# Substitutions in an antibody Fv modelled against a Halotalea alkalilenta aldolase

The starting design was an antibody Fv that sat against a mainly helical face of its target, using the second and third complementarity-determining regions (CDRs) of its heavy chain. The target was 2,4-dihydroxyhept-2-ene-1,7-dioic acid aldolase from Halotalea alkalilenta, possibly a single domain of it. All structures and changes in binding described here were computed, and none was measured experimentally.

Target sequence: MPVSHALTSTTNPELVINKLKRHWAHKENLTLSEHTDGLLIQFSRGRCLLTTQGNTLVAQLDSDDEAAHGHLETVMKEHLERFSPRDETLVLEWRRG

Starting design: VH: EVQLVESGGGLVQPGGSLRLSCAASGFTVSIYVIHWVRQAPGKGLEWVAYIYANVDLWYYADSVKGRFTISADTSKNTAYLQMNSLRAEDTAVYYCARSPSPLDMEDLSALYLSYWGQGTLVTVSS VL: DIQMTQSPSSLSASVGDRVTITCRASQSIDSYLAWYQQKPGKAPKLLIYSASSLASGVPSRFSGSRSGTDFTLTISSLQPEDFATYYCQQYKYNPFTFGQGTKVEIK

Folding the sequences together gives this model.
């Protein structure tokens, strides 16, 4: 079961998470679960845990297989980078492990 | 039936202001990407701005940044383009257009323009 | 900004001809390219998205292809209703940009 993680700096990690919650609020094929300091996203073939640690957005992704994992890495990278705070360039790089 | 109807165009002096409206029917404005594209008389297409109101995401072309403001009013199912400090080079037919599907999917790249309104003419002239 | 360079600026062709219009991006845009048709006095109409995917209701004589940063719109057998101006547009990077257009005239 493939696993990746990423740490990225942003002045407002809660804003990024909140945009993502609103974006997927009505999507029927995934589930969002609130956590004390984060968000768990359950996809059909994987799951991503987003947490905040100060000005750091921490992402952990695990998936059912390698094909699903590559797809979900792309999905999460695109969404998190697109929803960055204004005037910031958020760059997310996955690392296996 | 998906429809987009622009209004608010007209004749205005340089330095003036206009607000364009894009009234939508057959879909919910806030969960799609709504674009403005303009075409000066006899010229090609120029992308102006888009809004994804669901997450307060918007972008502008450099030529209008600071002068134009895109917005949406969900209660009226309408997008707007507020145009301030108008210049002669802003003279164009302004189209609003919509992305192919709600931007709630895995594919944030579906930003091409599937549905277009009829356009509204803005003339900036002394 | 991504520059989209379209060629030719205009062309004349006969009904039944194969017509090819090209569009070059100044840097990689992957396959995030659309083609639009516009007739005089009308709004543009989507023909192709994702470089090669045919939009709903568009006749199969239209096709799109990609080779690196070069993109091609092909009309396999030109029809009288294909008289129009054609635009490519990249939608990978803000600001989105259009090619300058290709006017197709029927002889």
């Amino acid at each position: 079961m493939p696993v990746s993680h990423a740490l990225t700096s942003t002045t407002n990690p809660e804003l990024v998470i909140n945009k993502l919650k609103r974006h997927w609020a009505h999507k029927e094929n995934l589930t969002l679960s609130e956590h004390t300091d984060g968000l768990l996203i359950q996809f059909s073939r994987g799951r991503c845990l987003l947490t905040t640690q100060g000005n750091t957005l921490v992402a952990q992704l695990d998936s059912d297989d390698e094909a699903a994992h590559g797809h979900l890495e792309t999905v999460m990278k695109e969404h998190l980078e697109r929803f960055s705070p204004r005037d910031e360039t958020l760059v997310l790089e996955w690392r296996r492990g | 039936e998906v429809q987009l109807v622009e209004s608010g165009g007209g004749l205005v002096q340089p330095g003036g202001s206009l607000r364009l409206s894009c009234a939508a029917s057959g879909f919910t404005v806030s969960i799609y990407v709504i674009h403005w594209v303009r075409q000066a008389p006899g010229k090609g297409l120029e992308w102006v701005a888009y809004i994804y109101a669901n997450v307060d995401l918007w972008y502008y072309a450099d030529s209008v940044k600071g002068r134009f403001t895109i917005s949406a009013d969900t209660s009226k199912n309408t997008a707007y383009l507020q145009m301030n400090s108008l210049r002669a080079e802003d003279t164009a037919v302004y189209y609003c257009a919509r992305s192919p599907s709600p931007l709630d999917m895995e594919d944030l790249s579906a930003l091409y323009l599937s549905y277009w309104g009829q356009g509204t003419l803005v003339t900036v002239s002394s | 900004d991504i520059q989209m360079t379209q060629s030719p600026s205009s062309l004349s062709a006969s009904v039944g001809d194969r017509v090819t219009i090209t569009c070059r991006a100044s840097q990689s845009i992957d396959s995030y390219l659309a083609w639009y048709q516009q007739k005089p006095g009308k709004a543009p109409k989507l023909l192709i998205y994702s470089a090669s995917s045919l939009a709903s209701g568009v006749p199969s004589r239209f096709s799109g292809s990609r080779s690196g940063t070069d993109f091609t719109l092909t009309i396999s057998s030109l029809q009288p209703e294909d008289f129009a101006t054609y635009y490519c547009q990249q939608y990978k990077y803000n600001p989105f940009t259009f090619g300058q257009g290709t006017k197709v005239e029927i002889k």

Binder residues are marked HC (heavy chain) or LC (light chain), and unmarked residues belong to the target. Numbering is sequential along each chain and follows no antibody scheme.

In CDR-H2, HC Y52 hydrogen-bonded to H23, HC D56 formed a salt bridge with R22, and HC V55, L57 and W58 lay along a patch that included K19, R82, F83 and R86. CDR-H3 followed the helical stretch from H71 to R82.

## The heavy-chain loops at H23 and H71

The first mutant, HC E106->R with HC L111->I, was predicted to weaken binding. HC E106 had hydrogen-bonded to H71 and rested against V75, whereas HC L111 only grazed R82. The mutant could not be placed reliably. Reversing the charge beside H71 was a plausible cause, although the two substitutions were not separated.

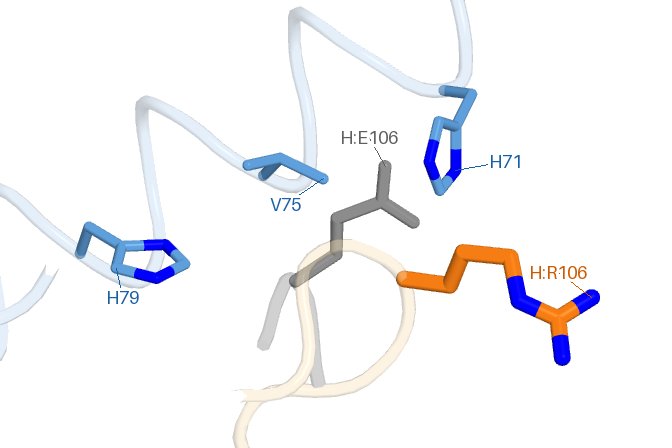
HC E106->R near target H71, V75 and H79, with the old side chain in gray, the new one in orange and target residues in blue. Throughout, dashed lines are the polar contacts of just the one model drawn; the text goes by what most predictions agree on, which may be fewer bonds.

HC Y52->V was expected to give a weaker binder than the starting design. Tyrosine had both packed against H23 and hydrogen-bonded to it, and no dependable pose emerged without it. Valine probably lacked the reach, as well as the hydroxyl, for this role.

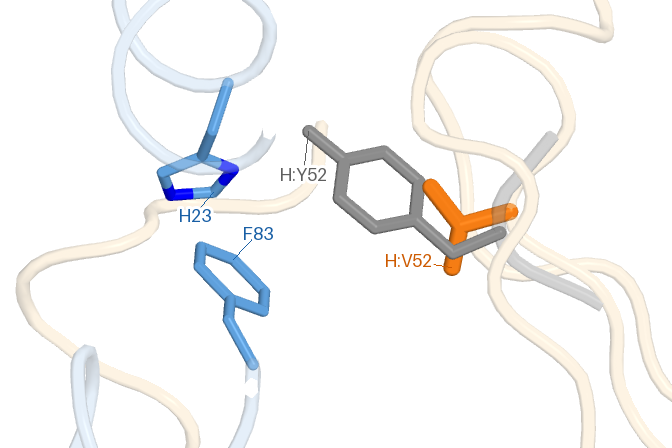
HC Y52->V, overlaid on the earlier pose, with target H23 and F83.

HC E106->D was predicted to be advantageous and became the running best. The shorter acid kept a hydrogen bond to H71 but gave up the packing on V75. Elsewhere, HC I31 met H26 and LC Y32 gained a hydrogen bond to E78, suggesting that the shorter side chain let the Fv settle more favorably.

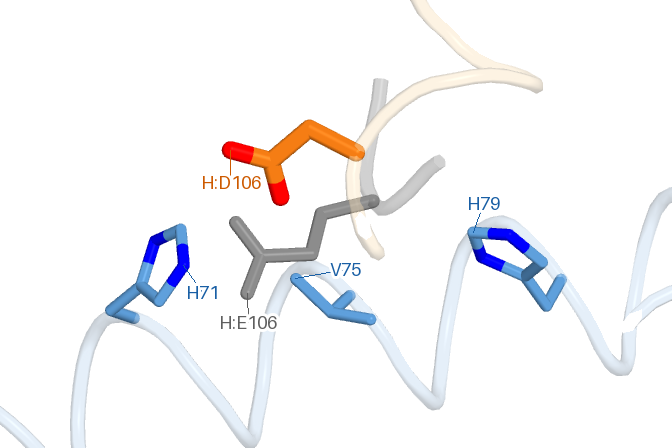
HC E106->D with target H71, V75 and H79.

## Packing and charge in the heavy-chain CDRs

Combining HC L57->F, HC L108->F and HC L111->G was predicted to destabilize the complex severely. HC L57 and HC L108 had both packed against R82 and F83, the latter also against H79, while HC L111 lay at the margin. No reliable pose was found. The rings may have crowded the shared patch, or glycine may have loosened the loop.

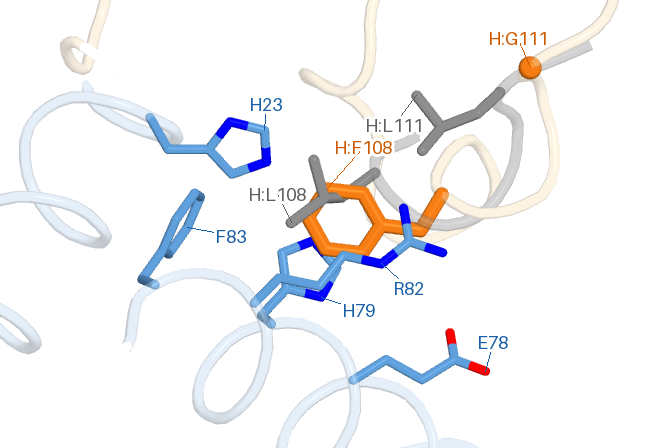
HC L108->F and HC L111->G with target H23, E78, H79, R82 and F83.

HC P102->E with HC L103->E was predicted to be tolerated, without a gain, and was not retained. Both positions only brushed K27 before and after, so neither acid found a firm partner. A new backbone hydrogen bond from HC D106 to H79 accompanied the loss of HC L57 packing on R82.

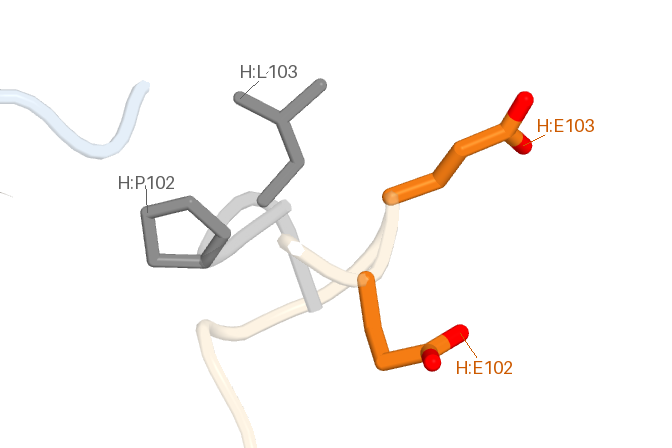
HC P102->E and HC L103->E, with the old binder overlaid on the new pose.

The pair HC D56->T and HC S109->R was predicted to be damaging, and its placement was uncertain. Neutral threonine could not replace the salt bridge from HC D56 to R22. HC S109 had made only marginal contact with E78, and arginine there may have added unwelcome bulk and charge near R82.

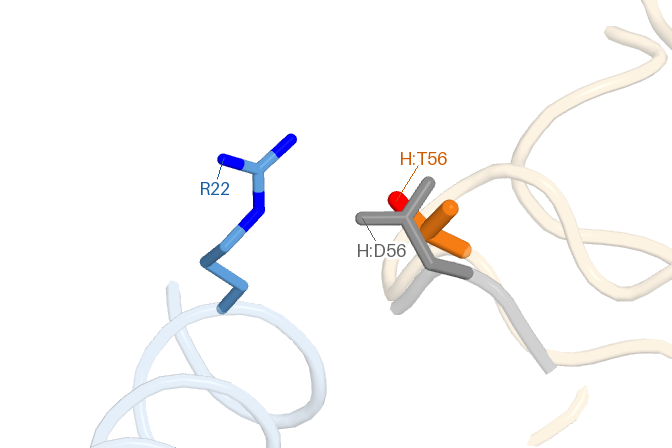
HC D56->T with target R22.

The mutant carrying HC V33->E, HC D107->Y and HC S109->D was expected to be a much stronger binder, and it became the running best. The original residues had made little or no contact. In a shifted pose, HC E33 and HC D109 both formed salt bridges with R82, and HC D109 also hydrogen-bonded to H23 and H79. HC Y107 packed among K27, N29, L30, F43, L72 and V75, with hydrogen bonds to S44 and the N29 backbone. HC L108 moved from H79, R82 and F83 to H71 and V75. Tyrosine seemed well suited to a pocket with greasy walls and polar groups, and the acids to R82, but the gain could be assigned only to the set.

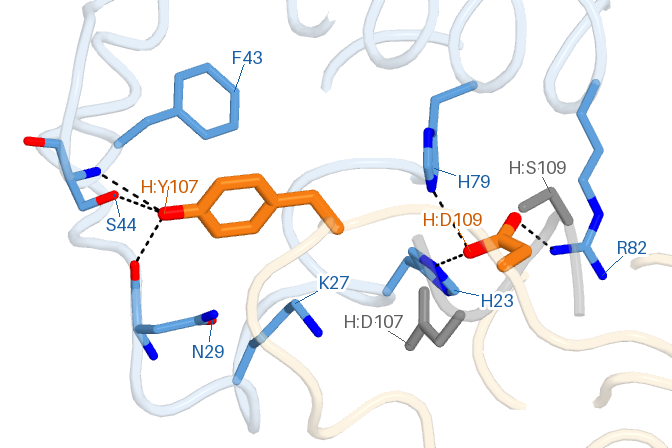
HC D107->Y and HC S109->D with target H23, K27, N29, F43, S44, H79 and R82, the old binder being overlaid on the new pose.

Weaker binding was predicted for HC D106->E with HC D109->S, which restored two starting residues. Glutamate still hydrogen-bonded to H71, but serine lost the links to H23, H79 and R82. The pose shifted, and HC Y107 lost its contacts with K27 and the N29 backbone. New hydrogen bonds elsewhere apparently did not compensate.

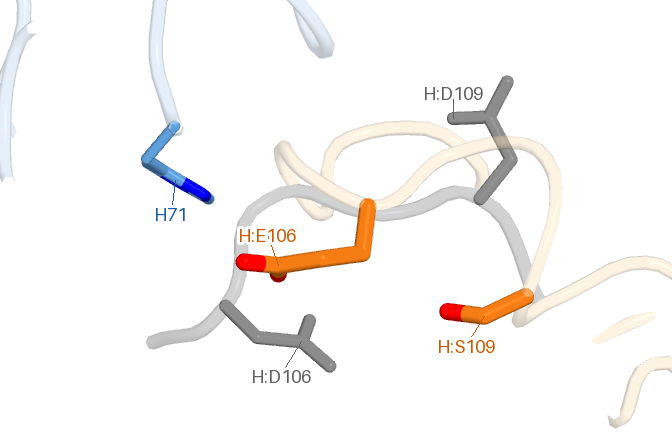
HC D109->S and HC D106->E with target H71, the old binder being overlaid on the new pose.

HC L103->K with HC L113->I was predicted to stabilize the complex, and both were carried into the running best. HC L103 had only skimmed K27, HC L113 had no steady contact, and neither replacement engaged the target. HC Y50 gained a hydrogen bond to R82, so the effect may have been indirect, but the contacts did not establish a cause.

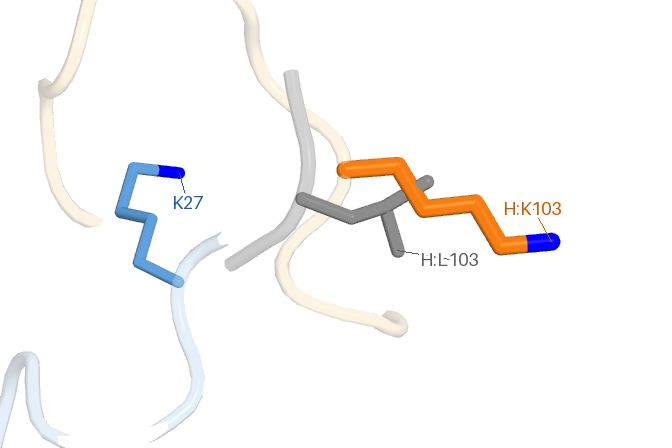
HC L103->K with target K27.

HC Y52->K with HC P102->D was expected to produce a weaker binder. Lysine still lay against H23 but lost tyrosine's hydrogen bond to it and the packing on R82, and HC N54 no longer packed on R22. A new salt bridge from HC D102 to K27 evidently did not outweigh these losses, or perhaps the removal of a loop-stiffening proline.

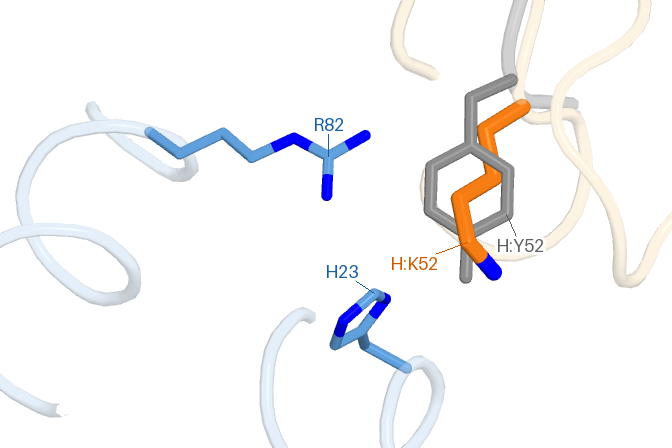
HC Y52->K with target H23 and R82.

HC Y107->D with HC L108->P was predicted to be highly damaging, and the mutant had no trustworthy pose. Aspartate was presumably too small and too polar for the pocket around L30, F43 and L72. Proline replaced a leucine that had covered H71 and V75, and may also have distorted the loop.

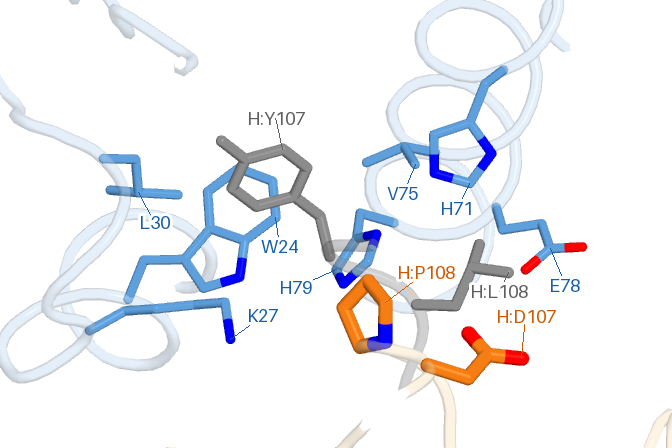
HC Y107->D and HC L108->P, overlaid on the earlier pose, with target W24, K27, L30, H71, V75, E78 and H79.

Together, HC E33->V and HC M105->G were predicted to destabilize the complex. Valine lost the salt bridge to R82, and HC Y50 and HC Y52 also lost their contacts with that arginine. Glycine exchanged methionine's packing on N29 for a backbone hydrogen bond to K27. The result was consistent with HC E33 organizing the contacts around R82, although it did not isolate that role.

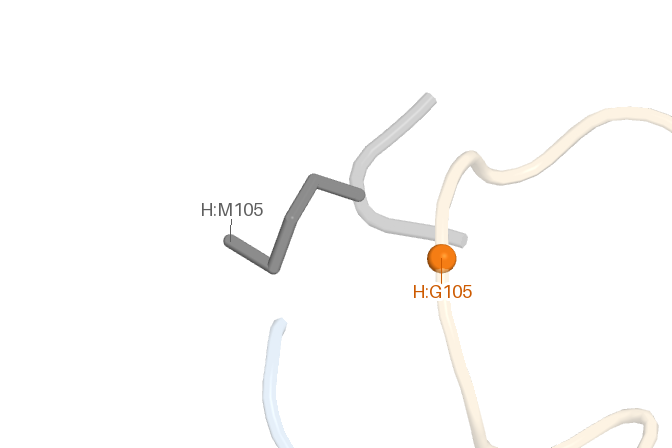
HC M105->G, with the old binder overlaid on the new pose.

## The light-chain edge and the CDR-H2 patch

LC Y32->R was predicted to leave binding essentially unchanged and was not kept. A salt bridge to E78 replaced tyrosine's hydrogen bond and packing on that residue. However, the salt bridges from LC K92 to E78 and from HC D56 to R22 disappeared, which may have cancelled any benefit.

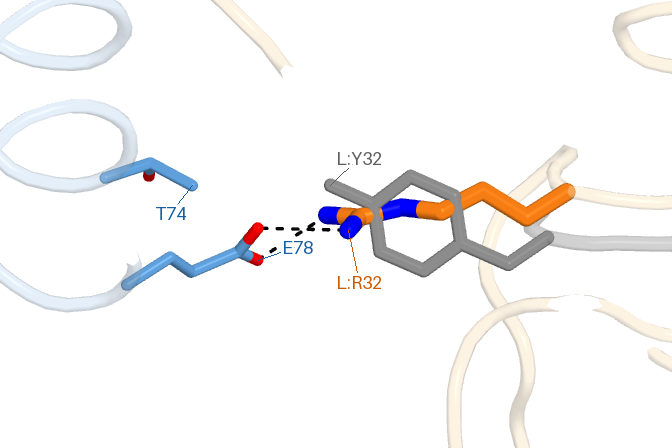
LC Y32->R with target T74 and E78.

HC L57->A with HC D106->L was expected to yield a far weaker binder. Alanine no longer reached R82 or F83, while the new leucine lost the backbone hydrogen bond to H71 and only glanced off K27 and N29. Hydrogen bonds from HC Y50 to R82 and from HC D104 and HC Y107 to N29 also vanished, suggesting that both loops were disturbed.

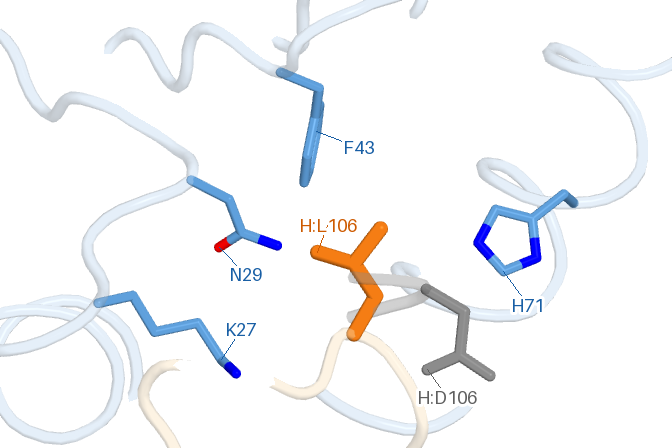
HC D106->L with target K27, N29, F43 and H71.

On its own, HC L57->R was predicted to weaken binding greatly. Arginine traded leucine's packing on R82 and F83 for hydrogen bonds to the backbone of R82 and S84, and brought a positive charge close to K19. HC Y50 also lost its bond to R82. Alongside the phenylalanine and alanine mutants, this suggested a site best suited to a medium-sized aliphatic side chain.

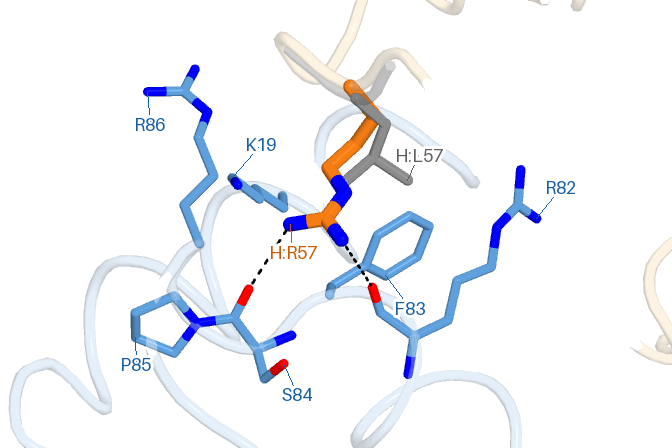
HC L57->R with target K19, R82, F83, S84, P85 and R86.

A large loss of binding was predicted for HC Y52->E with LC D30->V. Glutamate kept a hydrogen bond to H23 and formed a salt bridge with R82, while valine removed a like charge near E78. These seemingly favorable changes did not explain the outcome. The missing ring packing offered one possible reason, since the valine and lysine mutants at HC position 52 had also fared worse.

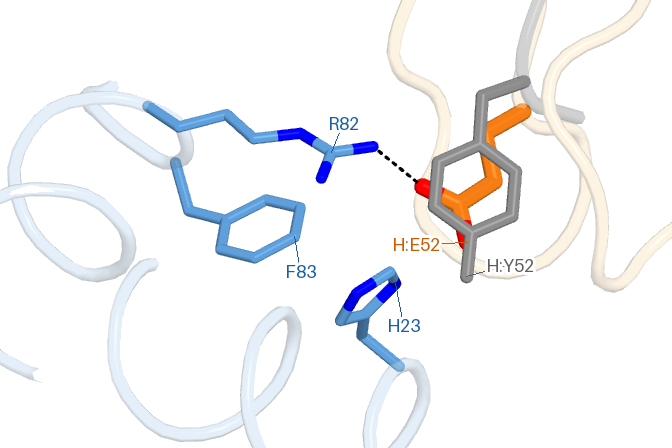
HC Y52->E with target H23, R82 and F83.

## The interface as a whole

The best design overall carried HC V33->E, HC L103->K, HC E106->D, HC D107->Y, HC S109->D and HC L113->I. It had a confidently modelled interface and was expected to be a much stronger binder than the starting design.

Final design: VH: EVQLVESGGGLVQPGGSLRLSCAASGFTVSIYEIHWVRQAPGKGLEWVAYIYANVDLWYYADSVKGRFTISADTSKNTAYLQMNSLRAEDTAVYYCARSPSPKDMDYLDALYISYWGQGTLVTVSS VL: DIQMTQSPSSLSASVGDRVTITCRASQSIDSYLAWYQQKPGKAPKLLIYSASSLASGVPSRFSGSRSGTDFTLTISSLQPEDFATYYCQQYKYNPFTFGQGTKVEIK

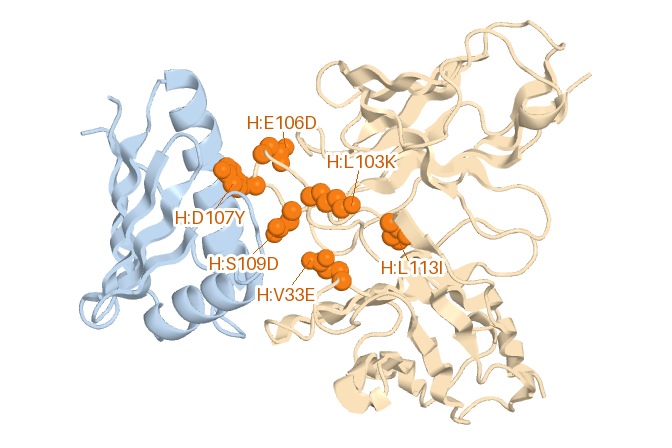
The final complex, with the target in pale blue, the binder in pale orange and side chains that differ from the start as orange spheres.

The predictions favored tyrosine at HC 107, filling the pocket formed around L30, F43 and L72, and acids at HC 33 and HC 109 facing R82, although these were evaluated only in combinations. Single substitutions supported tyrosine at HC 52 against H23, leucine at HC 57 against R82 and F83, and aspartate over glutamate at HC 106 beside H71. HC D56 at R22 and HC L108 at H71 and V75 also appeared worth preserving, whereas HC 102, HC 103 and LC 32 seemed more permissive. The predictions argued against placing positive charge near K19, shrinking the well-packed side chains, or giving up aromatic and aliphatic packing merely to add a salt bridge or hydrogen bond.